# Nanobody design against a PTS sugar transporter subunit IIA

The target is PTS sugar transporter subunit IIA from Streptococcus uberis: MNLIKNIFSRNVETSKNKDFDIVSPIDGEILPLEFIHDDMFSKQLMGKTLAIKTIENKKVVVCSPVNGKLTTIFPSGHAFGITTDDGVETLVHIGINTVESEGEGFKILKKEYNRNIYIGEPIVEVNIEYLSQFYDLTIFVIVTNSNGKEINFKSPSFIKKEQSLLD

The starting nanobody, numbered sequentially rather than by an antibody scheme: QVQLAESGGGLVQPGGSLRLSCSASGGISEIFAEGWYRQAPGKQRELVASIRTIFGPRTNYADSVKGRFTISRDNVEKRVYLEMNNLKPEDTAVYYCNAIDGLQQYWGQGTQVTVSS

Computed backbone of the complex, before any changes:
């Protein structure tokens, strides 16, 4: 048997729930999902979903809701995903059908695949004034893989950027 | 509009190999997942293989094809492939490409695979 492998093997006892948080990527208002007129989001078909309406009317900077690595960034900038060190996959989707803008109104601020990302780090800048003429710009925080963590999102209320979204 | 087109089907002997290809056109730039389904005569359509494109590639296979089939994606050419090896008569079916782009599922027209001596 491999004695060296056993010697360097550590029982990684981490309290995943203790260090785990999901925070608001923007200042805004958490909405009831029944107010969302899109079944993919309102029925949580991609995973546990929280909807946030921006309070901004000109521009908003959408920040990372978790610590982890940037594992998804769409060319249009309408969505990005961060994977935590313990394997939780969190997708931030900006608006409904906003991929149809083909990047107009979005400015990608971080795009390197697998780079380290920290809570509050700016990821995408959104031209609310322009895009709101064409799209519902509700922002969705979606846990597409909870990796065994219990995710209980807050009830509808006002929320500030970097405030926890978890009860 | 997203449009999917399959190719690479045909007649092959048992133990043979085929490579299915699916191309996507239209507004397809934000695919969340892609897959291959198959439908044999008198049977329901079943998932054969899938690949999730968000959060890095993650694949899933029907038990009946594990170890014999491989799904892969070429992001530059916007193509998804199904490499089918060690084909068996029970693999005979129409194979359909499927994509989830944003909020919608899209299907190709299907390509026939026939495994017969």
């Amino acid at each position: 048997m491999n004695l060296i492998k056993n010697i360097f093997s550590r029982n990684v006892e981490t309290s995943k729930n203790k260090d785990f948080d999901i925070v608001s990527p923007i200042d805004g208002e958490i909405l009831p999902l029944e107010f969302i007129h899109d079944d993919m989001f309102s029925k949580q078909l991609m995973g546990k979903t929280l909807a946030i309406k921006t309070i901004e009317n000109k521009k908003v900077v959408v920040c990372s809701p978790v610590n982890g690595k940037l594992t998804t960034i769409f060319p249009s900038g309408h969505a990005f995903g961060i994977t935590t060190d313990d394997g939780v996959e969190t997708l931030v989707h900006i608006g409904i059908n906003t991929v149809e803008s083909e990047g107009e109104g979005f400015k990608i601020l971080k795009k390197e695949y697998n780079r380290n990302i920290y809570i509050g780090e700016p990821i995408v800048e959104v031209n609310i004034e322009y895009l709101s003429q064409f799209y519902d710009l509700t922002i969705f925080v979606i846990v597409t893989n909870s990796n065994g963590k219990e995710i209980n999102f807050k009830s509808p209320s006002f929320i500030k950027k970097e405030q926890s979204l978890l009860d | 509009q997203v449009q999917l087109a399959e190719s690479g089907g045909g007649l092959v002997q048992p133990g043979g190999s085929l490579r299915l290809s699916c191309s996507a056109s239209g507004g397809i730039s934000e695919i969340f997942a892609e897959g291959w389904y198959r439908q044999a005569p008198g049977k329901q359509r079943e998932l054969v293989a899938s690949i999730r494109t968000i959060f890095g590639p993650r694949t899933n296979y029907a038990d009946s094809v594990k170890g014999r089939f491989t799904i892969s994606r070429d992001n530059v050419e916007k193509r998804v492939y199904l490499e089918m090896n060690n084909l068996k008569p029970e693999d005979t079916a129409v194979y359909y490409c499927n994509a989830i782009d944003g909020l919608q599922q899209y299907w190709g027209q299907g390509t026939q695979v026939t495994v017969s001596s």

All structures and binding effects here are predictions, not measurements, and may be mistaken.

1. R52Q/F55R/L103I is expected to be a weaker binder than the starting nanobody, which remains the parent. In the parent's CDR2, R52 forms a salt bridge with target E89, while F55 lies against target G81, E89, T90, L91 and T144. In CDR3, L103 rests on target M40 and F41. The mutant has no reliable pose, but removing the charge at 52 and putting one on a largely nonpolar strand surface at 55 could both be costly.

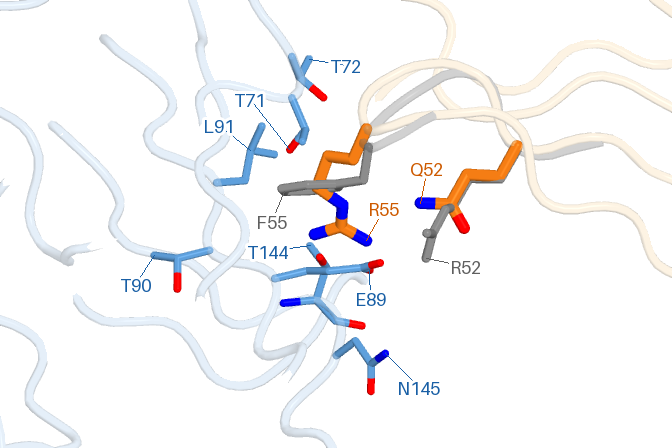
F55R and R52Q laid onto the parent's pose near target T72, E89, L91 and T144, with old side chains gray, new ones orange and target residues blue. Dashes in these pictures mark polar contacts in a single prediction; the description keeps to bonds found in a majority of the models.

2. L103S/Q104R is predicted to boost binding and becomes the parent. S103 gives up the leucine's packing on target M40 and F41 for a hydrogen bond to the backbone of target N97. Q104 had no lasting contact, whereas R104 reaches target E100 and forms a salt bridge. This edge of the site seems to suit polar side chains, although the two contributions cannot be separated.

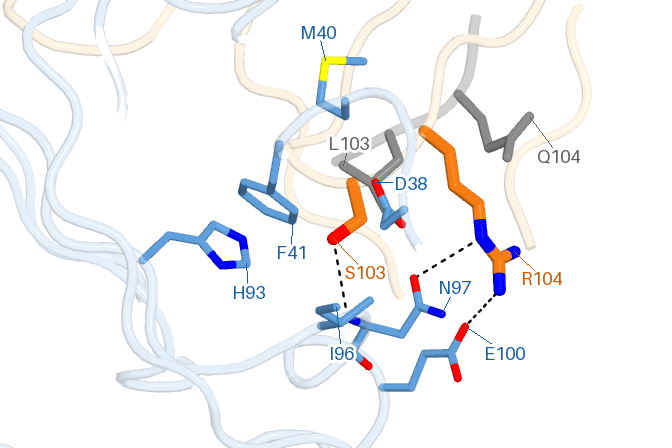
L103S and Q104R with target M40, F41, N97 and E100.

3. With R52K/F55M/I100L, predicted affinity is much lower, and the parent is kept. The mutations touch the binder's salt bridge to target E89, its neighboring aromatic contact, and the packing of CDR3 residue I100 on target M40. Each preserves charge or hydrophobicity, yet no dependable pose emerges, so contacts cannot tell us which is responsible.

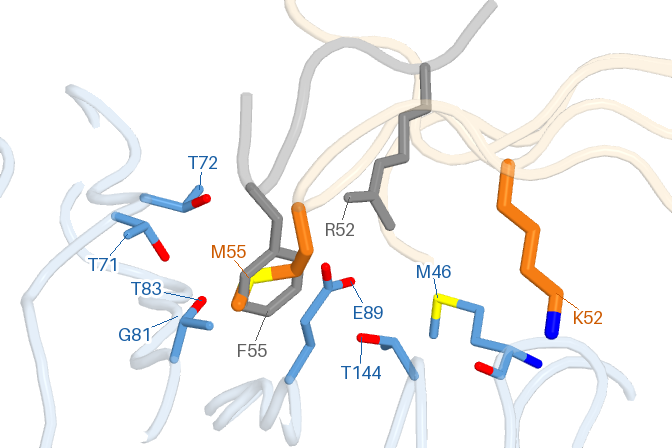
F55M and R52K with target T72, G81, E89 and T144.

4. E30D/D101T/G102T makes the modelled interaction stronger, and all three mutations carry forward. In CDR3, G102 only grazed the target. T102 packs against target M46, F74 and H93 and hydrogen-bonds to H78 and H93, a good use of a side chain with both a methyl and a hydroxyl. T101 brushes target M40 and M46, where the aspartate had no steady contact.

In CDR1, the shorter D30 stays on target F74 and V99 but loses the glutamate's contacts with P75, S76 and H78. The binder's F32 also trades target F74, L91 and H93 for T144. Filling the space at 102 plausibly outweighs these losses, though it is not tested alone.

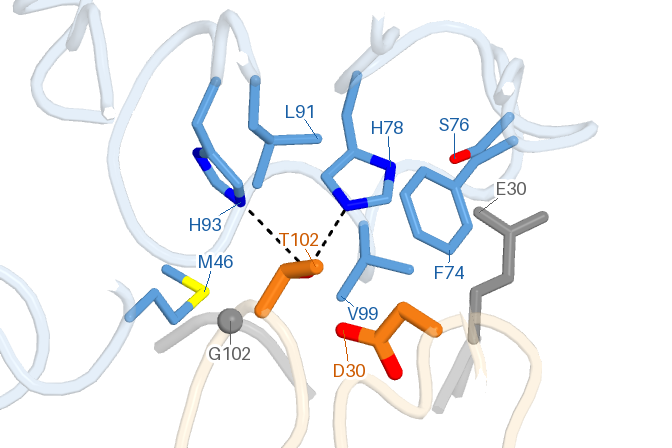
E30D and G102T with target M46, F74, H78, H93 and V99.

5. D30T/R52L/R104Y is predicted to be strongly deleterious and is dropped. In the parent, D30 sits on target F74 and V99, R52 pairs with target E89, and R104 bonds to target N97 and E100. The mutant cannot be placed with confidence. Neither leucine nor tyrosine can form a salt bridge, so the loss of charge pairing in both CDR2 and CDR3 is a reasonable suspect.

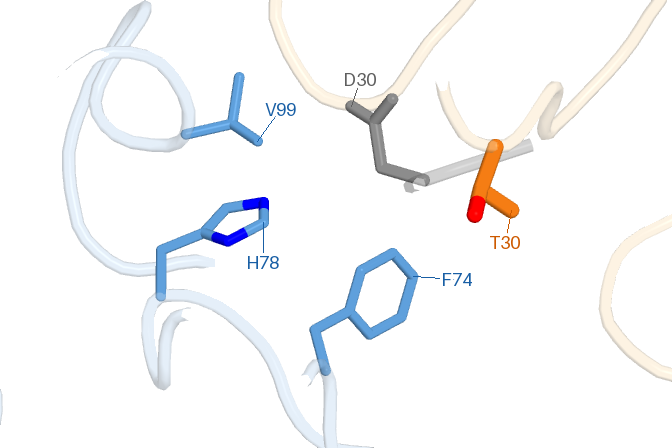
D30T with target F74, H78 and V99.

6. R52K/F55M/G56S is expected to be a stronger binder and takes over as parent. K52 preserves the salt bridge to target E89, and the flexible M55 covers most of the phenylalanine's patch, missing only target T90. S56 adds a hydrogen bond to E89 where glycine offered no steady contact. R52K and F55M also appear in design 3, so the pair is evidently acceptable in the right setting. The serine may make the difference, but the absence of I100L and the newer parent are also possible reasons.

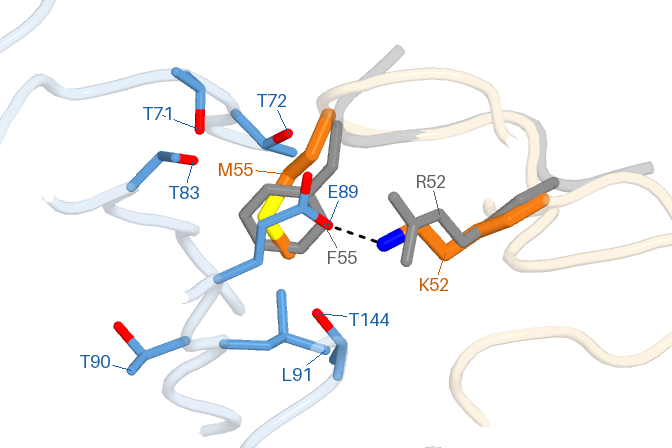
F55M and R52K with target E89, T90, L91 and T144.

7. For F32I/S56N/R104P, the modelled interaction gets much weaker, so the parent stands. I32 keeps target M46 but exchanges T144 for F8, and the binder's T102 slips off M46. N56 still hydrogen-bonds to target E89. R104 was only lightly touching target M40, N97 and E100 in this parent, and proline gives up even that, while binder S103 picks up a bond to N97. Looser packing around M46 and a proline constraining CDR3 could each contribute.

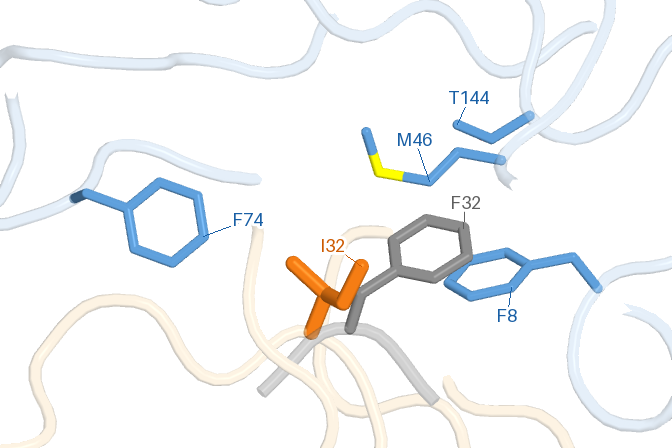
F32I with target F8, M46, F74 and T144.

8. I28T/M55F is predicted to diminish binding and is not kept. Binder position 28 makes no stable contact as either residue. Restoring F55 recovers the packing on target T90, but the binder loses the hydrogen bond from S56 to target E89 and the contact of I100 with target M40. The rigid ring may fit less well beside K52 and S56 than methionine does, though an indirect effect of T28 cannot be excluded.

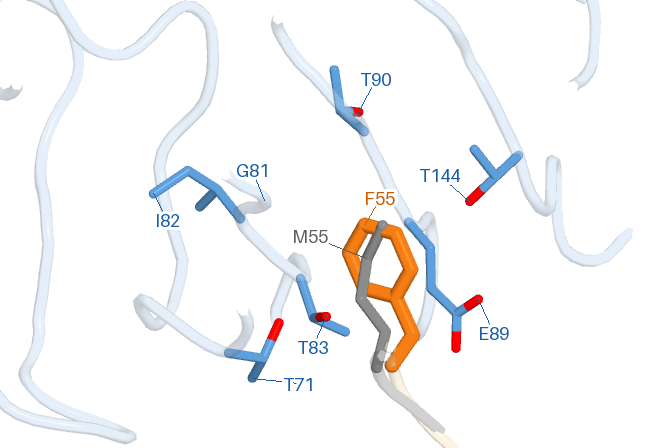
M55F with target G81, E89, T90 and T144.

9. Predicted affinity is far lower for D30E/R58I/T102V, and the parent is unchanged. Valine is about the size of threonine but lacks its hydroxyl. V102 still packs on target M46 and H93, yet it loses F74 and the hydrogen bonds to H78 and H93. E30 keeps target F74 but leaves V99. In CDR2, I58 touches target N145 as the arginine did, while M55 comes away from target L91 and T144. The lost histidine bonds are an attractive explanation, but the interface loosens in several places.

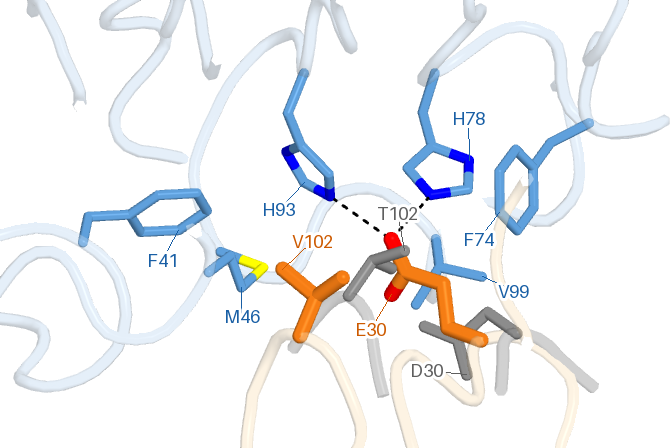
T102V and D30E with target M46, F74, H78, H93 and V99.

10. F32W/S56P/R104G is expected to be a much weaker binder and is set aside. With no trustworthy pose, we can only reason from the parent. Tryptophan may be too large where F32 meets target M46 and T144. Proline at 56 removes the hydroxyl that bonds to target E89 and restricts the CDR2 backbone, and glycine at 104 removes the positive charge near target E100.

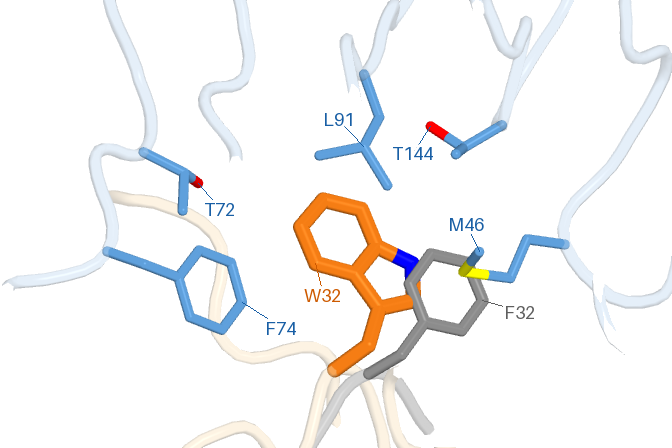
F32W with target M46, F74, L91 and T144.

11. D30E/I100L/S103K is predicted to diminish binding sharply, leaving the parent in place. Locally the mutations look appealing. E30 holds target F74 and V99, L100 extends from target M40 onto L45 and M46, and K103 forms a salt bridge with target E100 where serine made only glancing contacts. However, the unmutated T102 loses its hydrogen bonds to target H78 and H93. The changes around it may displace CDR3, and the new contacts apparently do not compensate.

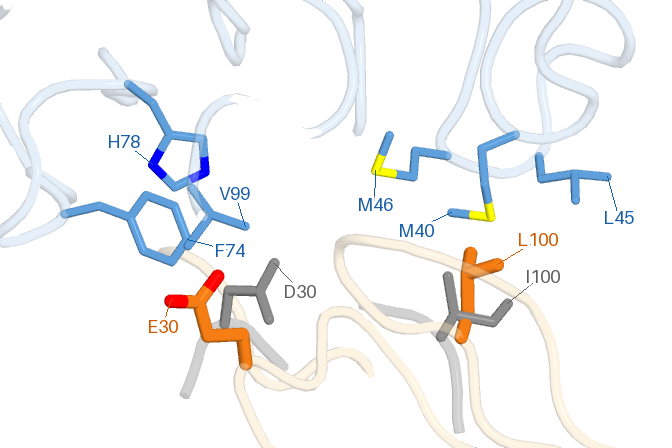
D30E and I100L with target M40, L45, M46, F74 and V99.

12. M55V/S56K makes the modelled interaction far weaker and is discarded. The short, branched V55 touches target T71 and E89 but no longer reaches G81, L91 or T144. K56 finds no steady partner, so the serine's hydrogen bond to target E89 is gone, and the binder's K52 loses its salt bridge as well. A new backbone bond from binder I54 to target T72 seems a poor exchange. Simply adding positive charge near E89 does not secure a pairing.

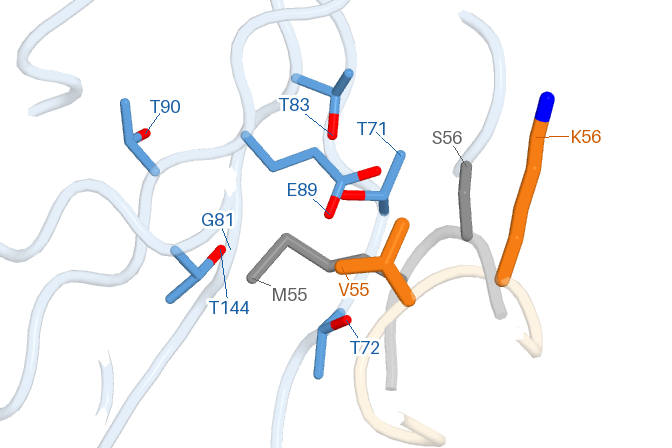
M55V and S56K with target T71, G81, E89 and T144.

13. With I54S/S56N, predicted affinity again falls a long way, and the parent stays. In the parent, I54 packs on target F74 and S56 bonds to target E89; the mutant has no convincing pose. Asparagine could maintain that bond in design 7, which points tentatively to the loss of hydrophobic bulk at 54. Still, both designs carrying N56 fare badly, so it is not cleared.

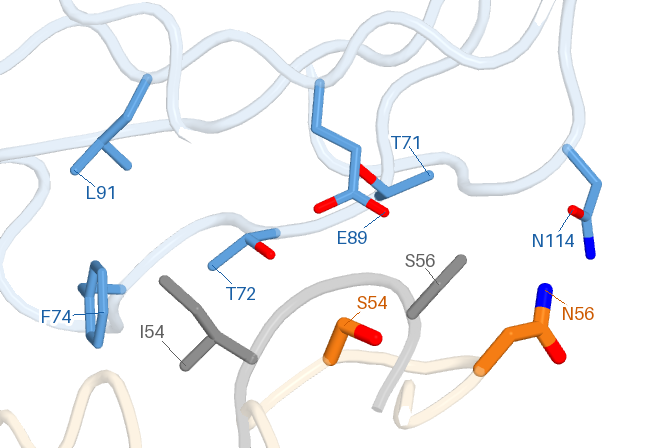
I54S and S56N with target T72, F74, E89 and L91.

14. S56G/T102V is predicted to be highly deleterious and is not carried forward. V102 retains the packing on target M46, F74 and H93 and the backbone hydrogen bond to H93, but it cannot bond to H78. G56 loses the bond to target E89. With the packing at 102 preserved, this is good evidence that at least one of the two binder hydroxyls matters, although it does not say which.

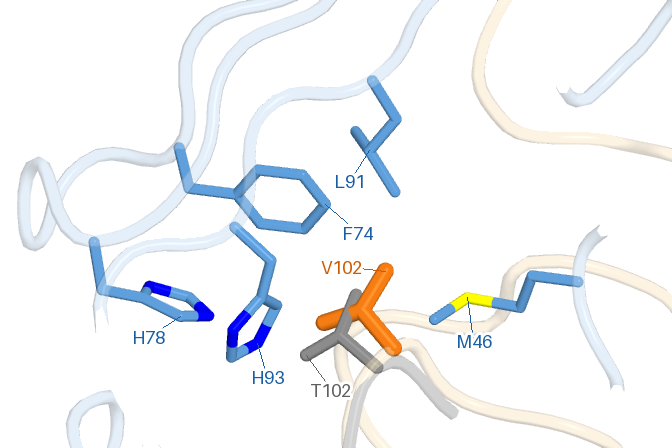
T102V with target M46, F74, H78 and H93.

15. T53L/I54L is expected to be a stronger binder and is adopted. Binder position 53 has no sustained target contact before or after. I54 packed only on target F74, whereas L54 also reaches T72 and L91. Moving the branch one carbon farther from the backbone probably lets it cover more of this nonpolar patch, though L53 might also help by shaping CDR2.

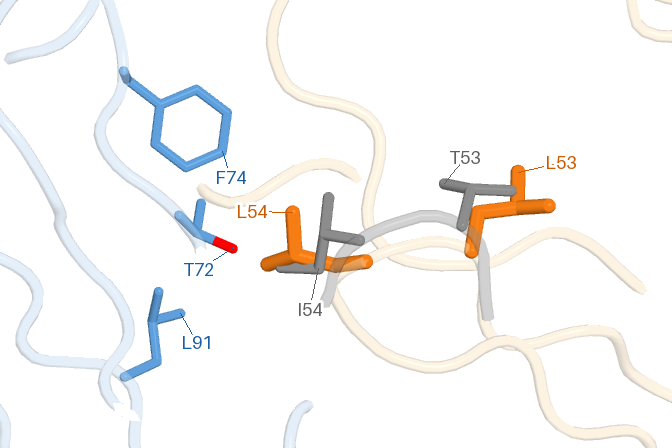
I54L and T53L with target T72, F74 and L91.

Design 15 is the best of the run. It carries E30D/R52K/T53L/I54L/F55M/G56S/D101T/G102T/L103S/Q104R, has a confidently modelled interface, and is predicted to bind far better than the starting nanobody.

Its sequence is: QVQLAESGGGLVQPGGSLRLSCSASGGISDIFAEGWYRQAPGKQRELVASIKLLMSPRTNYADSVKGRFTISRDNVEKRVYLEMNNLKPEDTAVYYCNAITTSRQYWGQGTQVTVSS

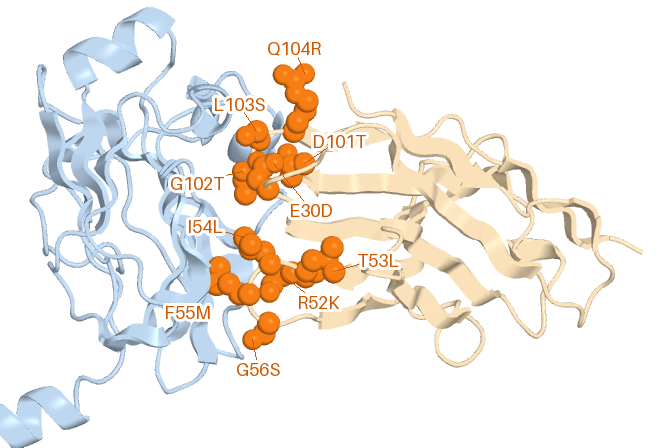
The final complex, with the target pale blue, the binder pale orange and side chains that differ from the start shown as orange spheres.

The predictions favor a binder that covers the target's nonpolar surface around M46, F74 and L91 while satisfying the polar groups beside it. In CDR3, that means threonine at 102, which packs on target M46, F74 and H93 and bonds to H78 and H93. Around it, I100 rests on target M40, Q105 lies against target L45, and a small polar residue at 103 accompanies R104, which pairs with target E100.

In CDR2, the models favor a positive charge at 52 and serine at 56, both directed at target E89. Leucine at 54 spans target T72, F74 and L91, a long, flexible methionine at 55 lies on target G81, E89 and T144, and R58 bonds to the backbone of target T144. In CDR1, they favor D30 against target F74 and V99, and F32 against target M46 and T144.

The predictions argue against removing the charge at binder positions 52 or 104, losing the hydroxyl at 56 or 102, putting a small or charged residue at 55 or a small polar one at 54, and resizing F32. Every mutation was tried in combination, so these preferences are inferences. The recurring warning is that a new contact seems to be worth little if it disturbs the binder's bonds to target E89, H78 or H93.